# Designing a minibinder against a PemK/MazF family toxin

Our target is a type II toxin-antitoxin system PemK/MazF family toxin from Leucobacter.

Target sequence: MRGSADERTSPGRLGADATRDLTAAGIRRLRFDYAPHPDGDPDPGEVVWTWVPYVENDGRGKDRPVLIVARIDAETVAGCYLSTKHREGFVSVGTGGWDSQGRESFLSPERVLRISHAGMRREGHEIDRDRFVSAARAIAGRHGMRG

Starting binder: SEERLQELILEFLRQNRDYPSEDFLQDIYFSALSALASGETAEEFIERVKPSEKEREFVRRLFEFVRRNQ

Predicted complex (target, then binder):
């Protein structure tokens, strides 16, 4: 029952804290500032886990590692999911403890997710500044963010 | 008509949920939408994206589905 318990305990799956895609307007308002911070709040540069809904928006989804790329407000952040598969347009974020097999991870810049603090599981993993800047640049380029 | 393309792609995905790579379907949704909107052919998309053999078959089916239903 570990898989069923894990699915049931995947934060951000249901309710008020459900993970969802940001609107285009929401994405345009983001600022990508690398700011890991010892105060305990989830900050840009941290890798967290949350439920990522499938694009069909039919209740299906998957618990995935997500790089936090921006704050939205006091209790929500923006993030992009990580994959071990390198697709066109994805950006390497290196390796880290979020992948138990030590595989390289790649950020998808297409979907920018809104994640509540209550809708994530944190294990304290972070990427370095260089990788964060590369990811932020890819997201900004994909969404035409210049102000 | 981008809304029309979105509707068609989502309909195809719902009809084909059991294809071998859920990650591929989720990863390529937006690039496929962009390609279809710009008039890129299935073969042009395949050459650029370089999907696996099973993924190529899925792409061809998707592009044909959209073409038939526009």
């Amino acid at each position: 029952m570990r898989g069923s318990a894990d699915e049931r305990t995947s934060p951000g799956r249901l309710g008020a804290d459900a993970t969802r895609d940001l609107t285009a307007a929401g994405i345009r308002r983001l600022r990508f500032d690398y700011a890991p911070h010892p105060d305990g709040d989830p900050d840009p540069g941290e890798v967290v886990w949350t439920w990522v809904p499938y694009v069909e928006n039919d209740g299906r989804g998957k618990d995935r590692p997500v790089l936090i790329v921006a704050r939205i407000d006091a209790e929500t952040v923006a993030g992009c999911y990580l994959s071990t598969k390198h697709r066109e347009g994805f950006v390497s974020v290196g390796t880290g403890g979020w992948d138990s097999q030590g595989r390289e991870s790649f950020l998808s810049p297409e979907r920018v997710l809104r994640i509540s603090h209550a809708g994530m599981r944190r294990e304290g993993h972070e990427i370095d500044r260089d990788r964060f800047v590369s990811a932020a640049r890819a997201i900004a380029g994909r969404h035409g963010m210049r102000g | 008509s981008e809304e029309r393309l979105q509707e068609l792609i989502l309909e195809f995905l719902r009809q084909n949920r059991d294809y071998p790579s859920e990650d591929f379907l989720q990863d390529i949704y937006f690039s496929a939408l962009s390609a279809l909107a710009s008039g890129e052919t299935a073969e042009e998309f395949i050459e650029r994206v370089k999907p696996s053999e099973k993924e190529r078959e899925f792409v061809r089916r998707l592009f044909e589905f959209v073409r038939r239903n526009q």

Every structure and every effect on binding here is a computer prediction, with nothing measured.

## Glutamine 26 to glutamate, phenylalanine 30 to arginine

We begin with two changes in the binder's second helix, and the mutant ranks far worse. In the starting design, Gln26 rests against the target's Tyr54 and hydrogen bonds to its Glu56 and Val55 backbone, while Phe30 lies against the target's Glu110 and Arg111. The mutant has no reliable placement, and we cannot apportion the loss from this pair alone.

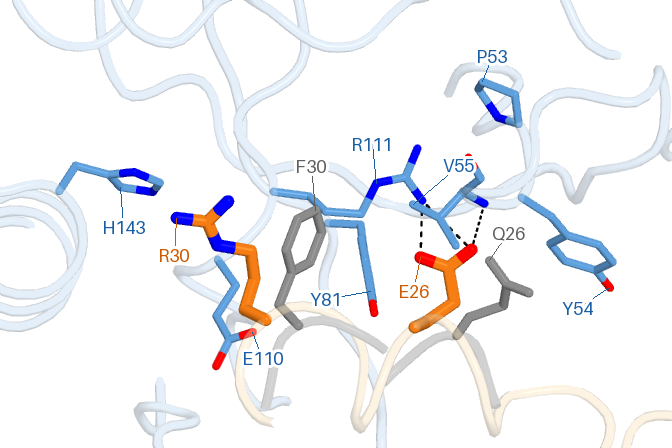
Glutamine 26 to glutamate and phenylalanine 30 to arginine near target Tyr54, Val55, Glu110 and Arg111, with old side chains gray, new ones orange and target residues blue. These views use one predicted model apiece and draw its polar contacts as dashes; the text goes by what most predictions agree on, which may be fewer bonds.

## Arginine 17 to tyrosine

With tyrosine at this loop position, the binder is predicted to bind more weakly. Arg17 touches the target's Arg60, so you might expect removing a like charge to help. But the mutant's position is too uncertain to tell us why it doesn't.

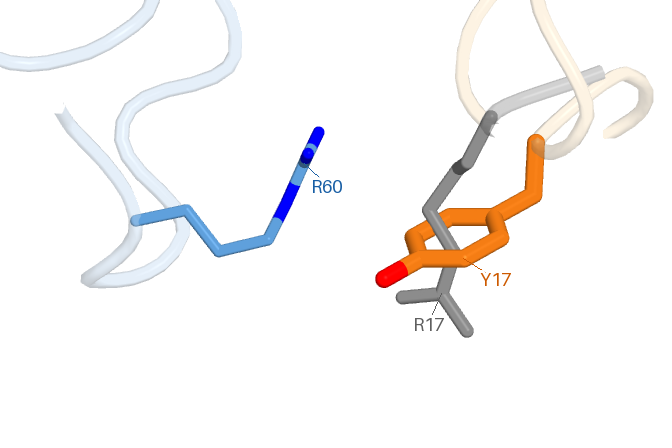
Arginine 17 to tyrosine beside target Arg60.

## Phenylalanine 24 to arginine

This second-helix mutant ranks far worse. Phe24 only grazes the target's Arg87, and the mutant yields no dependable complex. Perhaps a positive charge is unwelcome there, or the ring supports the binder's fold.

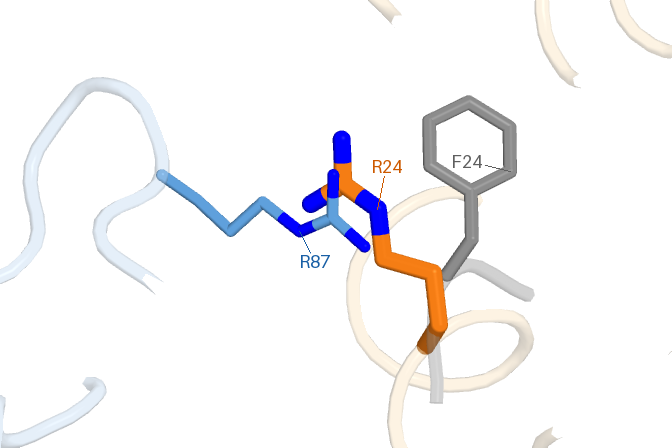
Phenylalanine 24 to arginine near target Arg87, with the mutant laid onto the earlier design's pose.

## Glutamine 26 to glutamate

On its own, this change is predicted to bind worse, again without a trustworthy pose. Glutamate keeps glutamine's shape but cannot donate hydrogen bonds, which Gln26 probably does toward the target's Val55 backbone and Glu56.

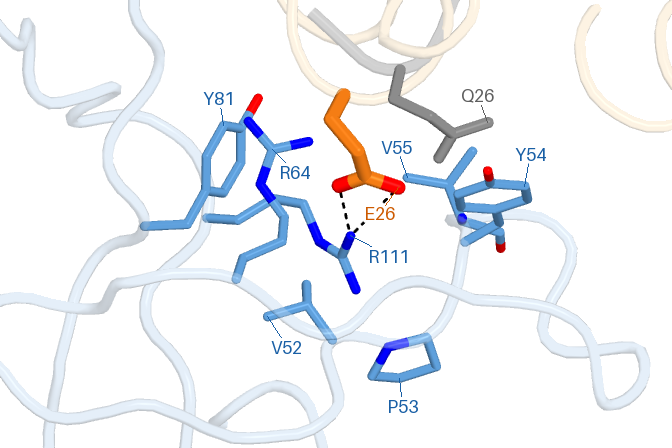
Glutamine 26 to glutamate among target Tyr54, Val55, Arg64 and Arg111.

## Arginine 17 to leucine, glutamate 22 to isoleucine

This mutant ranks about level with the working design, still our starting sequence. Leu17 hardly reaches the target's Arg60. In the second helix, Ile22 keeps Glu22's contact with the target's Tyr54 but loses the hydrogen bond to it and the salt bridge to Arg60. Relief of repulsion may offset those losses.

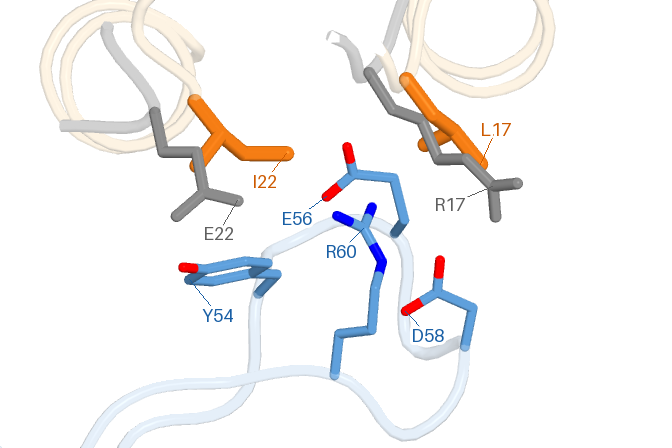
Arginine 17 to leucine and glutamate 22 to isoleucine near target Tyr54 and Arg60.

## Glutamate 22 to aspartate

Shortening the acid leaves predicted binding essentially unchanged. Asp22 still leans on the target's Tyr54, without that hydrogen bond or the Arg60 salt bridge. So Glu22's polar contacts seem to bring little net benefit.

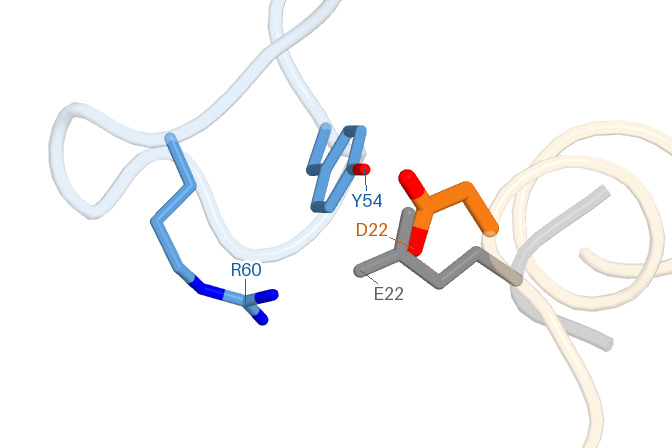
Glutamate 22 to aspartate beside target Tyr54 and Arg60.

## Arginine 17 to leucine, glutamate 55 to serine

Together these changes are predicted to bind much more weakly. Arg17 meets the target's Arg60, and the binder's Glu55, in its fourth helix, brushes the target's Arg87; the mutant cannot be placed with confidence. Leu17 was tolerated alongside Ile22, which casts suspicion on Ser55, but neither is tested alone.

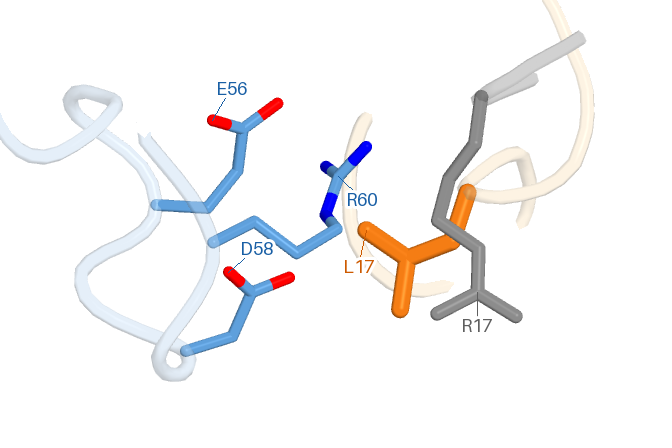
Arginine 17 to leucine near target Glu56, Asp58 and Arg60.

## Aspartate 23 to asparagine

Here the mutant ranks far worse. Asp23, in the second helix, forms a salt bridge with the target's Lys62. Asparagine is similar in size but neutral, so the charge probably matters, although we have no credible pose to confirm that.

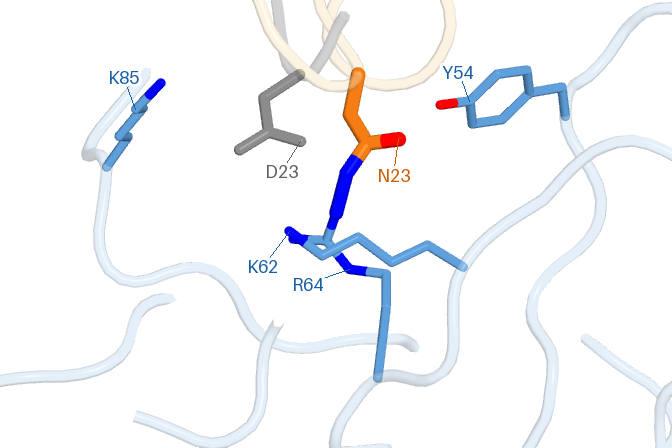
Aspartate 23 to asparagine near target Lys62, Arg64 and Lys85.

## Glutamate 22 to glutamine

This mutant is predicted to bind far more tightly, and it becomes the working design. Gln22 stays against the target's Tyr54, no longer hydrogen bonding to it, and trades the Arg60 salt bridge for a hydrogen bond. Why would that help? Plausibly, the amide keeps a polar link to Arg60, which Ile22 and Asp22 lacked, without putting negative charge near the target's Glu56.

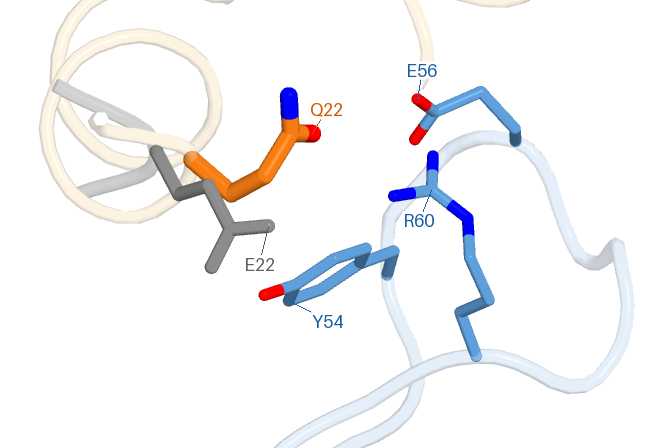
Glutamate 22 to glutamine among target Tyr54, Glu56 and Arg60.

## Glutamine 26 to glutamate, with Gln22

Against the new working design, this change ranks far worse. Glu26 keeps a modelled bond to the target's Val55 backbone and gains a salt bridge with Arg111, but its hydrogen bond to Glu56 gives way to like charges sitting close together. The binder's Gln22 picks up Glu56, while its Leu10 and Arg17 lose contact with the target's Val55 and Arg60. The new bridge apparently cannot pay for all this.

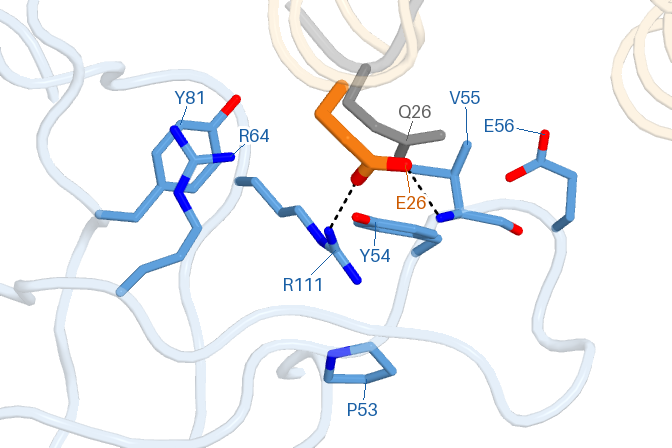
Glutamine 26 to glutamate among target Tyr54, Val55, Glu56 and Arg111.

## Aspartate 23 to glutamate, phenylalanine 24 to tyrosine

The pair is predicted to bind worse. The longer Glu23 leaves the target's Lys62 for salt bridges with Arg64 and Lys85 and a hydrogen bond to Ser83. Tyr24, like Phe24, just skims the target's Arg87. Losing Lys62 would fit the asparagine result, but we cannot separate these changes.

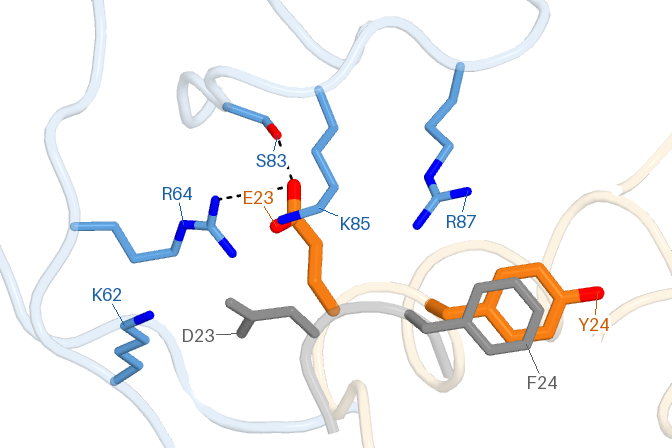
Aspartate 23 to glutamate and phenylalanine 24 to tyrosine near target Lys62, Arg64, Ser83, Lys85 and Arg87.

## Phenylalanine 30 to arginine

Taken alone, this change is predicted to bind much more weakly. Phe30 lies against both Glu110 and Arg111 of the target, whereas Arg30 touches only Glu110. A flat, neutral ring can sit against arginine; another positive charge is likely repelled.

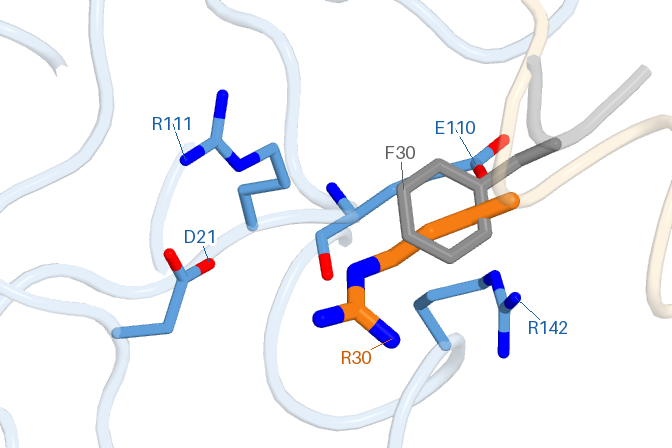
Phenylalanine 30 to arginine beside target Glu110 and Arg111.

## Valine 49 to isoleucine, lysine 54 to glutamate

This mutant ranks better, and we carry both changes forward. In the third helix, Ile49 makes only glancing contact with the target's Glu88, as Val49 did. The binder's position 54, in the fourth helix, has no persistent target contact before or after. The contacts explain neither the gain nor which change supplies it.

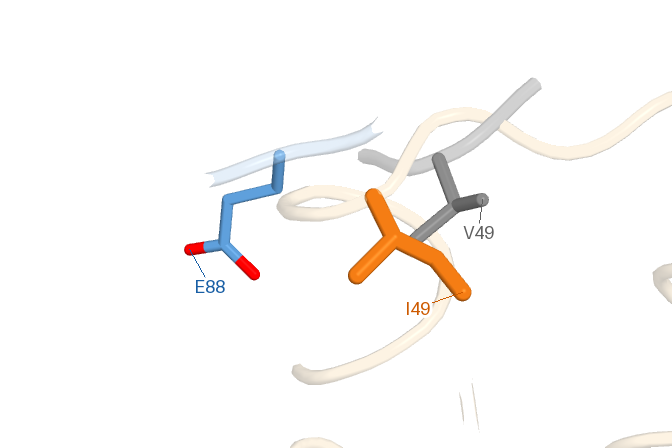
Valine 49 to isoleucine beside target Glu88.

## Glutamine 22 to glutamate

Restoring the acid ranks far worse than the working design. Glu22 regains the salt bridge to the target's Arg60 but sits close to the like-charged Glu56. The binder's Leu10 gains contact with Glu56, while its Arg14 and Arg48 lose their close fit with the target's Glu56 and Glu88. That supports our reading that charge here carries a cost.

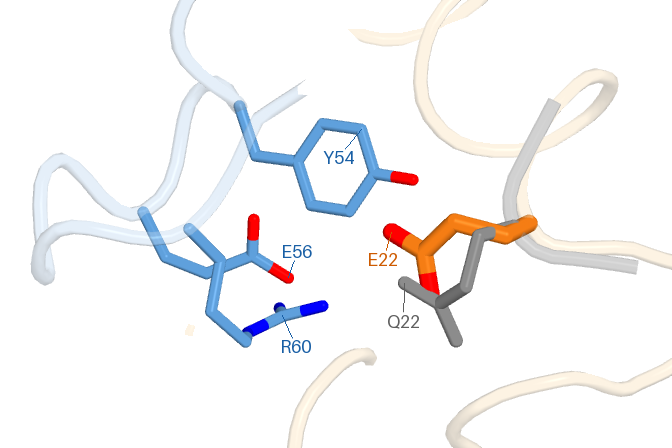
Glutamine 22 to glutamate among target Tyr54, Glu56 and Arg60.

## Glutamine 26 to methionine

With methionine, the binder is predicted to bind far worse. Met26 nestles against the target's Tyr54, Arg64 and Tyr81, with a backbone hydrogen bond to Tyr81, but the bonds to Val55 and Glu56 disappear. Other binder contacts shift, with Gln22 bonding to Glu56 and Arg14 leaving it. As with glutamate, the missing amide donor is a likely cause.

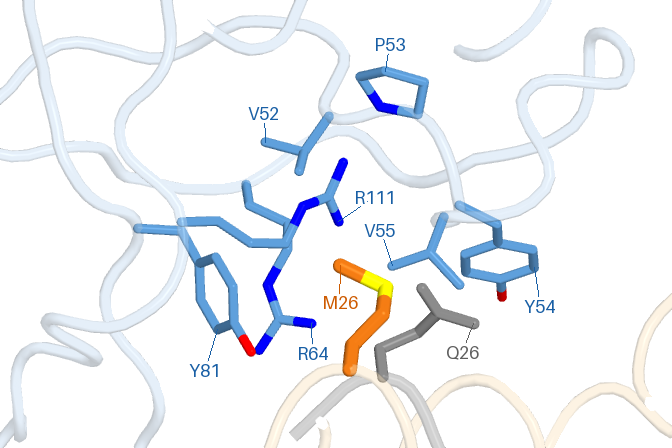
Glutamine 26 to methionine among target Tyr54, Val55, Arg64 and Tyr81.

## Leucine 13 to tyrosine

This first-helix mutant is predicted to bind more tightly and becomes the working design. Leu13 touches only the target's Glu56; Tyr13 covers Val55 as well, and the binder's Leu10 now also reaches Glu56. The larger ring seems to fit this target loop more fully.

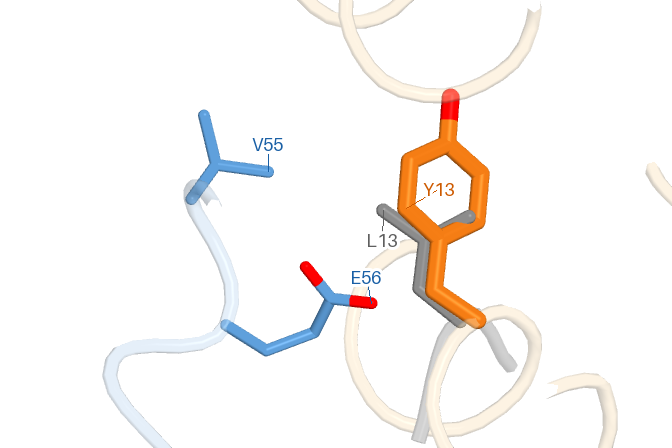
Leucine 13 to tyrosine beside target Val55 and Glu56.

## Glutamine 22 to glutamate, with Tyr13

In this setting the mutant ranks worse, so Gln22 stays. Glu22 again bridges to the target's Arg60 while crowding the negative Glu56, and the binder's Arg14 loses its contact and backbone hydrogen bond with Glu56. Repulsion again appears to outweigh the bridge.

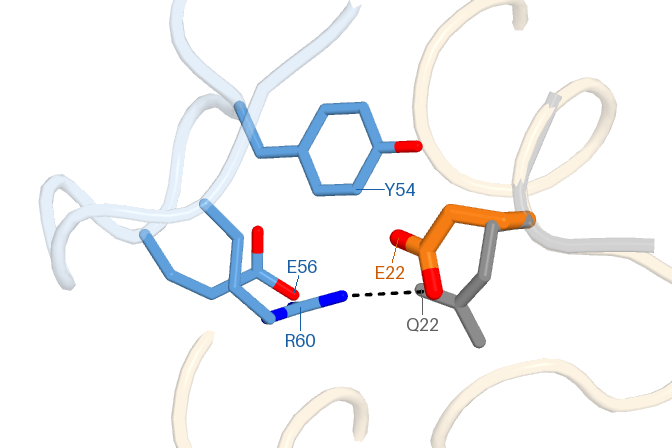
Glutamine 22 to glutamate near target Tyr54, Glu56 and Arg60.

## What this target wants

Our best design carries Tyr13, Gln22, Ile49 and Glu54. It ranks far better than the start, with a confidently modelled interface.

Final binder: SEERLQELILEFYRQNRDYPSQDFLQDIYFSALSALASGETAEEFIERIKPSEEEREFVRRLFEFVRRNQ

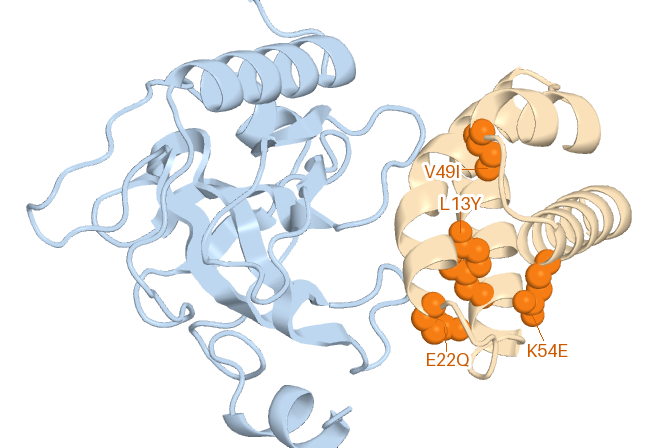
The final complex, with the target pale blue, the binder pale orange and side chains that differ from the start as orange spheres.

The predictions favor a binder that grips the target's loop from Tyr54 to Arg60 with neutral amides at binder positions 22 and 26. Beside them, they favor tyrosine at 13, which joins the binder's Leu10, Arg14 and Tyr29 around the target's Val55 and Glu56.

Acids suit the target's basic patches. The binder's Asp23 pairs with Lys62 and Arg64, and its Asp27 and Glu55 pair with Arg87, though Asp27 is untested. The predictions also favor keeping phenylalanine at 30, against the target's Glu110 and Arg111, and at 24, against Arg87. Ile49 and Glu54 are supported only as a pair.

They disfavor glutamate at binder positions 22 and 26, methionine at 26, asparagine at 23, tyrosine at 17, and arginine at 24 or 30. Above all, look at the neighbors of a tempting salt bridge: near the target's Glu56, glutamine is predicted to bind better than glutamate.